The target was an MSMEG_0570 family protein from Gordonia, possibly a single domain of the full protein, and the binder was an 86-residue helical minibinder.

Target sequence: MPEMTVQVRWPDGLFRQYYSPSLVLHDHLAPGSYRVDDFRLRATTALEEASARVRAKYGFACTSAAASAEAIVSDAARHPDSAEVEVVSMYPPLPAHTVSTPVVASLHPGSTSGEKDS

Starting binder: SPHLSPRQARRLAELIRRLRSAYAAAGDPAVAVADAAMRVLRVAVRDRDEFDVDFLLHHLTFHPARTGNPEALRLYRELIRIIRSR

Structure prediction before any mutation:
């Protein structure tokens, strides 16, 4: 499972970076703006899935995914739920050759074939 | 190379075992970090997937060597060097 980082700007301008042990965050987030509550839910759900993949593969709990989830909850708690938080970047971007199901199947509003792959 | 050679895998396994011993001798609960590293290495060798090697590097950097344990610091330095130089 390739690791990734997500860079976020909170409503007060605070810039934070969060780690995930899995690309699964791409299934839940894309660069752009979110309500704080929506971002928190999407990010923590994705990190729970990432942690489950680590546990299934290696047999131990991923403390870095848990630490990221705790940091996101703590950071989100400093702001109103309806305030705007920006996902500035997600690195690495999805590989164009990923054979995983693209988000296209249900909730894939930003998928563009051929983009970024070249 | 994104994969470990058999020699690299053997070297990493030896170093992780020594790390585990250093933490165990100190009574340091970080022995669990060494145990987890060995699990990741075993899967990396079994599956030959570059992700597992990247995750091993992340695991070691997220759980840095105990500053009060010079043997662990030395072993970590060598572990990371091998992983990065593959």

The site on the target comprised a helix bearing V54, K57 and Y58, a loop with G59, F60 and C62, and a following helix with T63, S64 and A67. Target P2, E3, Y19 and P21 lay alongside. The binder faced this surface mainly with its second and third helices.

All structures and binding effects described here were predicted by computation, and none was measured. Each variant was compared with its parent, the best design at that point.

## Variant 1: V43Q/F55L

Our calculations indicated that V43Q/F55L strongly disfavored complex formation. In the parent, V43 on helix 2 packed against target K57 and Y58, while F55 on helix 3 lay among target P21, V54, Y58, F60 and C62. The variant had no reliable bound pose. Either the added polarity or the lost ring could have been responsible.

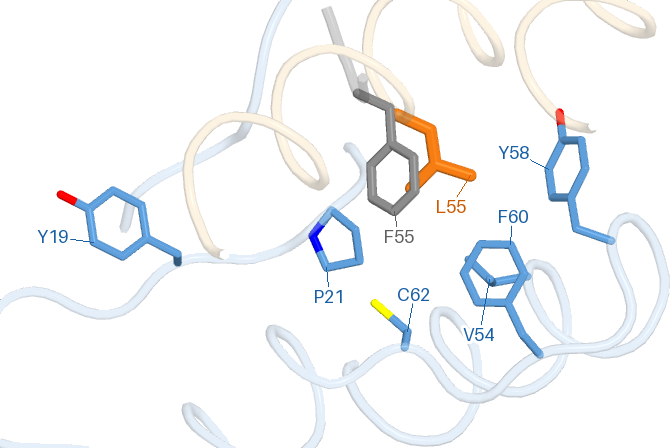
Binder F55L near target P21, V54, Y58, F60 and C62, with the old side chain gray, the new one orange and target residues blue. The close-ups each come from a single predicted structure, whose polar contacts are dashed; the text follows the consensus of the predictions, so the two can differ.

## Variant 2: V43R

The predicted binding call for V43R was a large loss. With this mutation alone, the binder could no longer be placed with confidence. Valine had offered a compact nonpolar surface to target K57 and Y58, and a long, positive arginine probably fitted poorly beside that lysine.

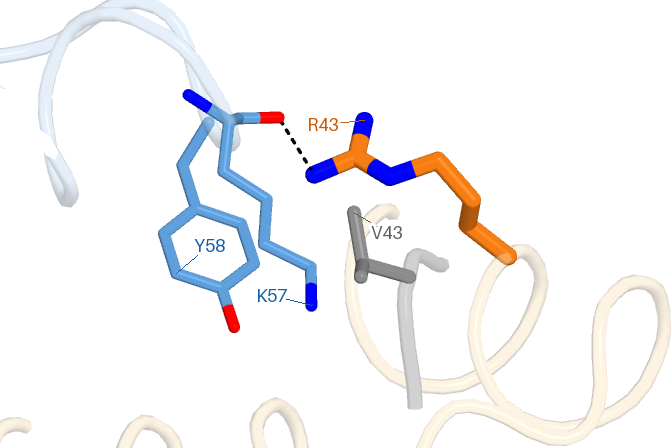
Binder V43R beside target K57 and Y58.

## Variant 3: F51Q/H58Q

Adding F51Q/H58Q was expected to leave binding about the same. On helix 3, Q51 kept the phenylalanine's packing on target M1 and P2, gave up E3 and hydrogen-bonded to the M1 backbone. Q58 preserved the histidine's hydrogen bond to target S64 but packed on E3 in place of Y19 and S64. Elsewhere, binder R39 lost its hydrogen bond to the target Y58 backbone, and binder D49 its salt bridge to target K57. The parent was retained.

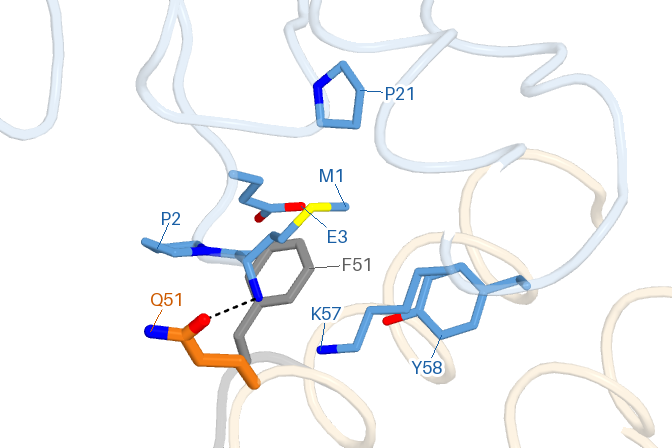
Binder F51Q with target M1, P2, E3 and neighboring residues.

## Variant 4: R39L/H58K

The R39L/H58K variant's modelled grip was far looser than the parent's, and its pose was uncertain. Leucine on helix 2 could not make the arginine's hydrogen bond to the target Y58 backbone, and lysine lacked the ring that had rested on target Y19 and S64. The two effects could not be separated.

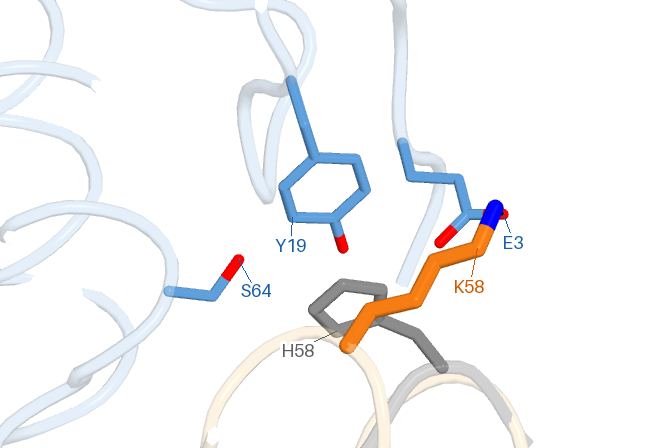
Binder H58K near target E3, Y19 and S64.

## Variant 5: F51M/F62Y

Our calculations indicated that F51M/F62Y was roughly neutral toward complex formation. M51 still packed on target M1 and P2, though not E3. Further along helix 3, Y62 kept target T63 and S64 but lost A67. Both positions seemed to tolerate some change, and the parent stayed in place.

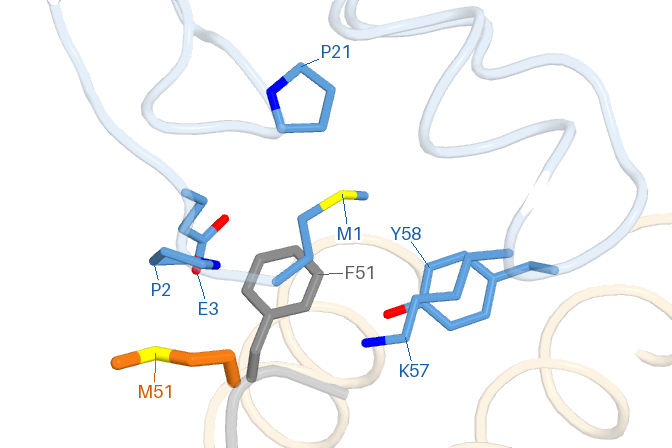
Binder F51M with target M1, P2, E3 and neighboring residues.

## Variant 6: D52I/F62L

The computed call for D52I/F62L was a large loss of binding, with no dependable pose. D52 on helix 3 had formed a salt bridge with target K57 and a hydrogen bond with target Y58, neither of which isoleucine can make. That was a plausible cause, although L62 also removed the ring covering target T63, S64 and A67.

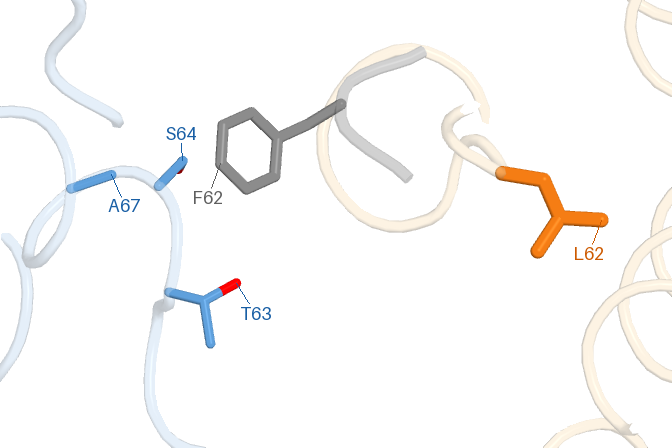
Binder F62L near target T63, S64 and A67, with the variant laid onto the parent's pose.

## Variant 7: A36F

Adding A36F was predicted to make binding much weaker. The alanine on helix 2 had packed against target F60, whereas the variant yielded no convincing complex. A rigid, bulky ring may have had no room so close to the target's own.

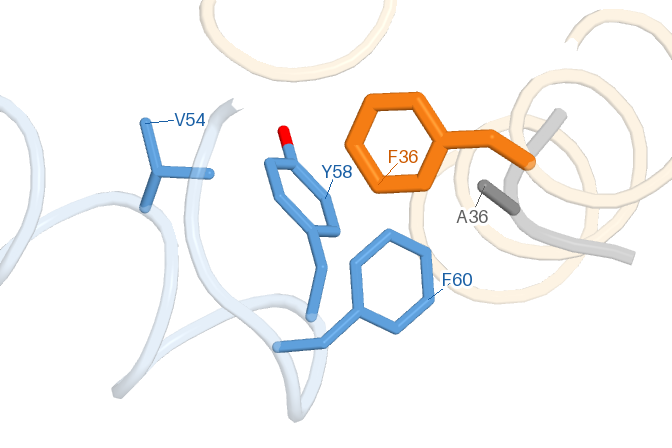
Binder A36F near target V54, Y58 and F60.

## Variant 8: A36Q

The A36Q variant's predicted grip was tighter than before. Q36 packed on target F60 just as alanine had, so no new partner explained the gain. A flexible glutamine may have covered more of the ring while bending into a space that phenylalanine could not fit. This variant became the parent.

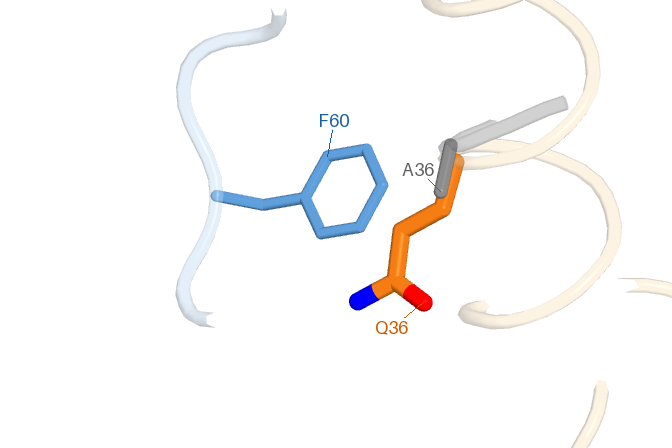
Binder A36Q against target F60.

## Variant 9: D49N/F55N

Our calculations indicated that D49N/F55N heavily disfavored the complex. In the loop before helix 3, N49 only grazed target K57, where aspartate had formed a salt bridge. N55 packed on and hydrogen-bonded to target Y58 but lost P21, V54 and C62. Since the salt bridge had also vanished in the neutral variant 3, the lost nonpolar packing seemed the likelier cause.

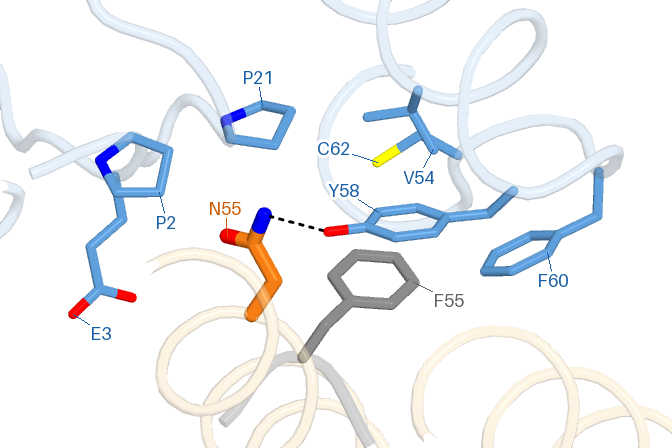
Binder F55N among target P21, V54, Y58, F60 and C62.

## Variant 10: L57R/H63R

The predicted binding call for L57R/H63R was a loss. Position 57 on helix 3 made no lasting contact with either side chain, and loop position 63 only brushed target T63 before and after. Binder D54 gained a hydrogen bond to the target M1 backbone, while binder D49 lost its salt bridge to target K57. These shifts did not clearly explain the result.

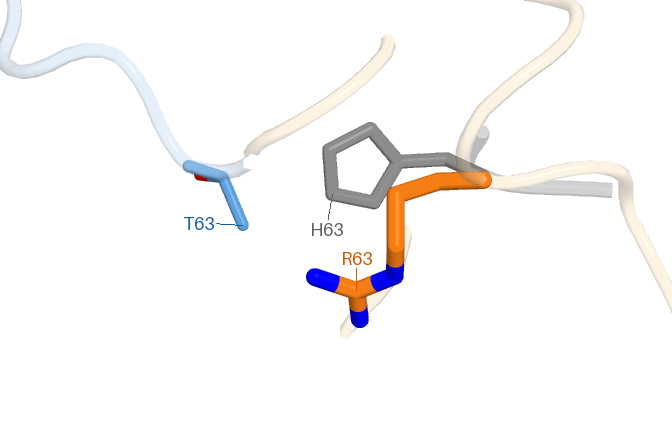
Binder H63R near target T63.

## Variant 11: R39Y

Adding R39Y was expected to weaken binding. The parent's arginine hydrogen-bonded to the target Y58 backbone and packed on F60, whereas tyrosine only packed on Y58. Binder F51 gained contact with target Y58, but binder V43 lost target K57. The long, flexible arginine apparently followed this edge of the site better than a ring did.

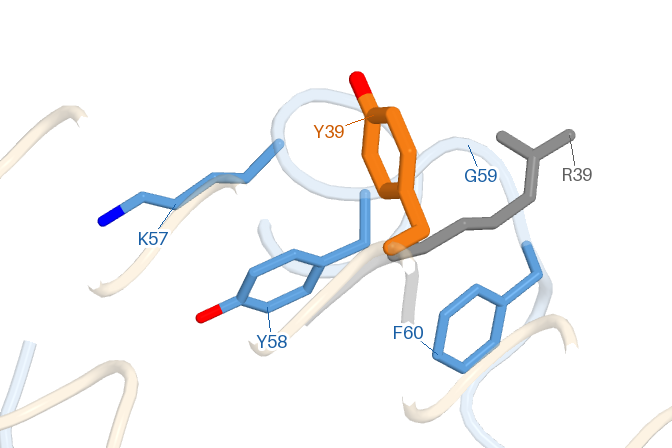
Binder R39Y beside target K57, Y58, G59 and F60.

## Variant 12: F62S/H63L

The F62S/H63L variant's computed grip was about the same as before. S62 gave up the packing on target T63, S64 and A67, leaving only a faint contact with S64, and L63 lost the histidine's slight touch on T63. This end of the interface therefore seemed to contribute little. The parent was kept.

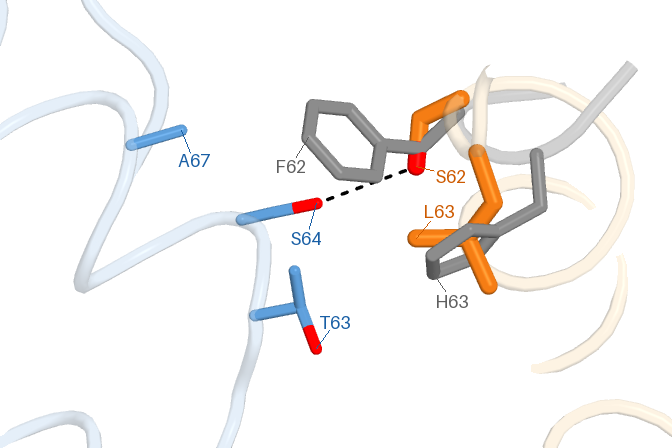
Binder F62S/H63L near target T63, S64 and A67.

## Variant 13: F51L/H63I

Our calculations indicated that F51L/H63I strongly disfavored complex formation. F51 had only skimmed target Y58 in this parent, and L51 packed on target M1 instead. I63 lost a marginal contact with target T63. Such small changes in contact did not account for so large a drop.

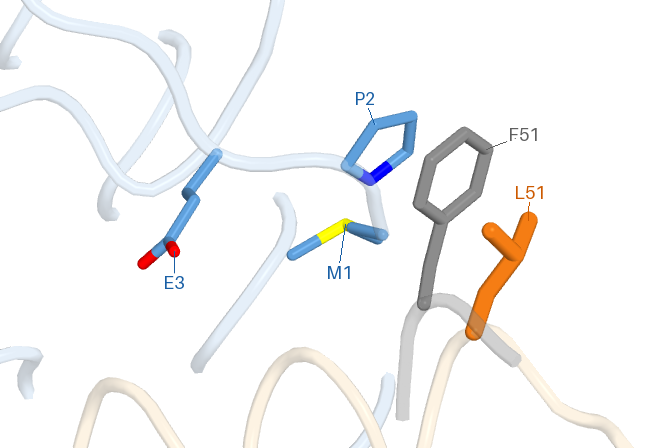
Binder F51L near target M1, P2 and E3.

## Variant 14: D52E/F55Q

The modelled call for D52E/F55Q was a large loss, and no trustworthy pose emerged. Glutamate kept the charge, but its extra length may have misaligned the bonds to target K57 and Y58. Glutamine meanwhile put a polar group where the ring had met target P21, V54, Y58 and C62. Either mutation might have sufficed.

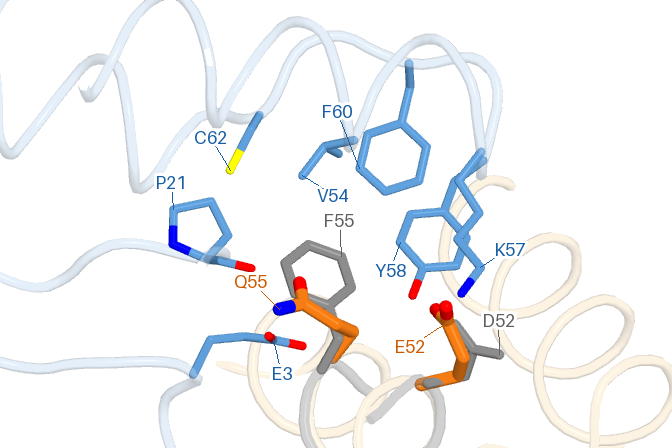
Binder D52E/F55Q near target P21, V54, K57, Y58 and C62, with the variant laid onto the parent's pose.

## Variant 15: F51Y/I83V

Adding F51Y/I83V was predicted to tighten binding. Y51 packed on target M1 and P2, where the parent's phenylalanine had made only a glancing contact with Y58. Position 83 on helix 4 had no persistent target contact in either form. Tyrosine was thus the likelier contributor, though it was not tested alone. Both mutations were carried into the new parent.

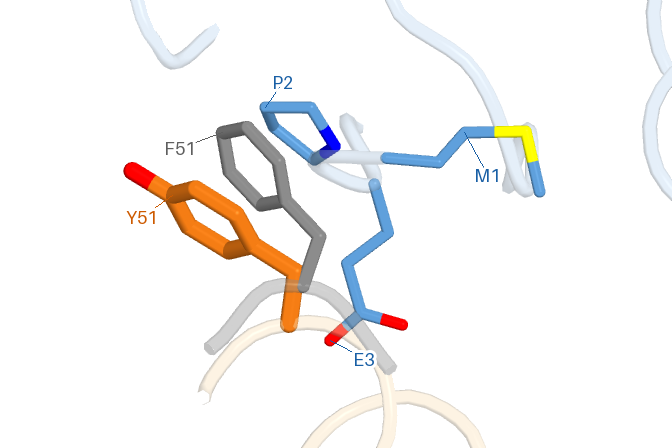
Binder F51Y beside target M1, P2 and E3.

## Variant 16: V43G/Y51I

The V43G/Y51I variant's expected grip was much looser, with no well-defined complex. Glycine removed the side chain that packed on target K57 and Y58 and may also have destabilized helix 2. Isoleucine replaced the ring lying against target M1 and P2. Their shares of the loss remained unresolved.

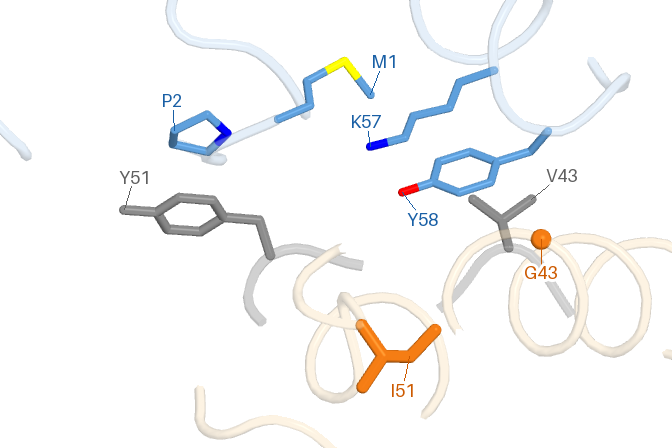
Binder V43G/Y51I near target M1, P2, K57 and Y58, with the variant laid onto the parent's pose.

## Variant 17: F55Q

Our calculations indicated that F55Q alone greatly disfavored the complex. Phenylalanine had reached target P21, V54, Y58, F60 and C62, but glutamine retained only Y58. Binder H59 also lost its packing on target F60. Together with the leucine and asparagine variants, this suggested that the largely nonpolar hollow needed a broad aromatic side chain.

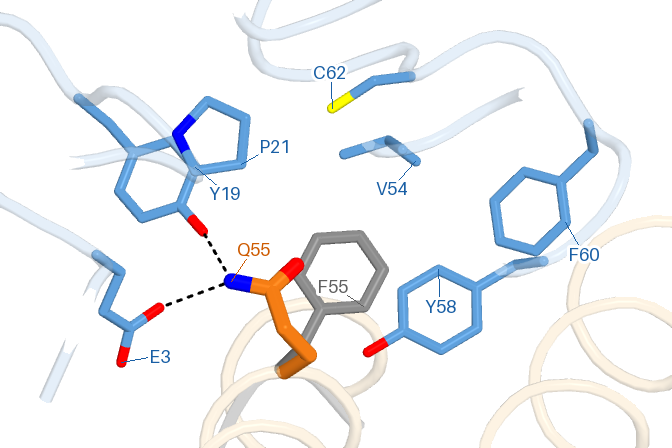
Binder F55Q among target P21, V54, Y58, F60 and C62.

## Variant 18: V40I/D54R

The predicted binding call for V40I/D54R was a large gain. I40 on helix 2 kept valine's contacts with target Y58 and F60, perhaps filling the space more fully. On helix 3, D54 had barely reached the like-charged target E3, whereas R54 packed against it and formed a salt bridge. Binder Y51 gained packing on target E3 and a hydrogen bond to the P21 backbone, while binder D49 lost its bridge to target K57 and binder F55 its contact with P21. Neither mutation could be credited alone, and both were kept.

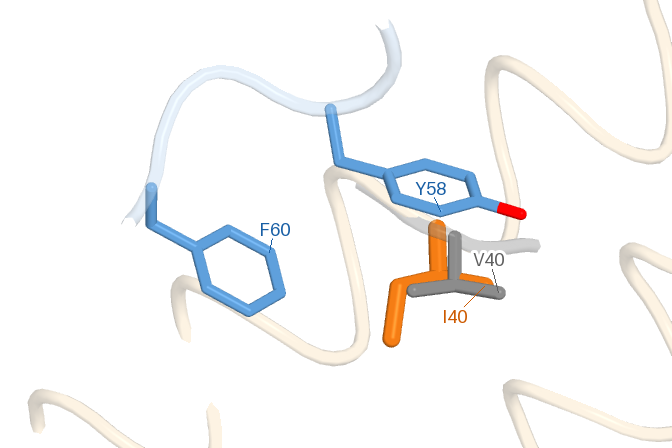
Binder V40I against target Y58 and F60.

## The resulting design

Variant 18 was the best overall, carrying A36Q/V40I/F51Y/D54R/I83V. Its interface was modelled with confidence, and it was predicted to bind far better than the starting design.

Final binder: SPHLSPRQARRLAELIRRLRSAYAAAGDPAVAVADQAMRILRVAVRDRDEYDVRFLLHHLTFHPARTGNPEALRLYRELIRIVRSR

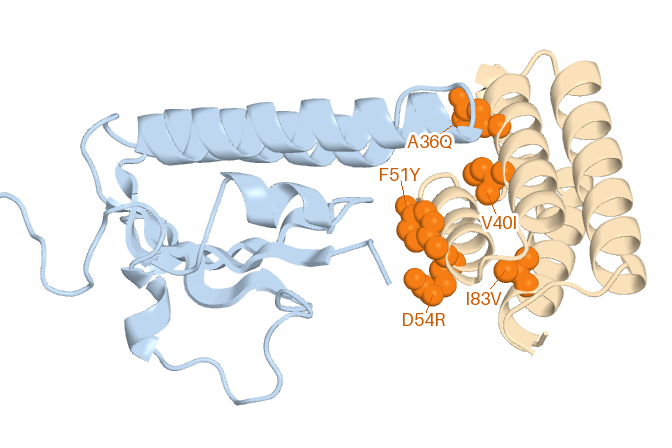
The final complex, with the target pale blue, the binder pale orange and side chains that differ from the start shown as orange spheres.

## What the target wanted

The predictions favored close packing around target Y58 and F60. On the binder, this meant aromatic F55 against target V54, Y58 and C62, compact nonpolar V43 against K57 and Y58, and flexible Q36 and R39 against F60. Binder D52 bonded to target K57 and Y58, and both variants that replaced it fared much worse, though each carried another mutation.

The predictions also favored nonpolar I40 on target Y58 and F60, positive R54 opposite target E3, and Y51 with its ring on P2, E3 and Y58 and a hydrogen bond to the P21 backbone. Each of these arrived as part of a pair. The binder's D49 salt bridge and the contacts at its positions 62 and 63 appeared dispensable, and position 58 tolerated a glutamine that still bonded to target S64.

The clearest binder changes to avoid were phenylalanine at 36, tyrosine at 39, arginine at 43 and glutamine at 55, each predicted to weaken binding on its own. More broadly, no variant that replaced V43 or F55 came close to its parent.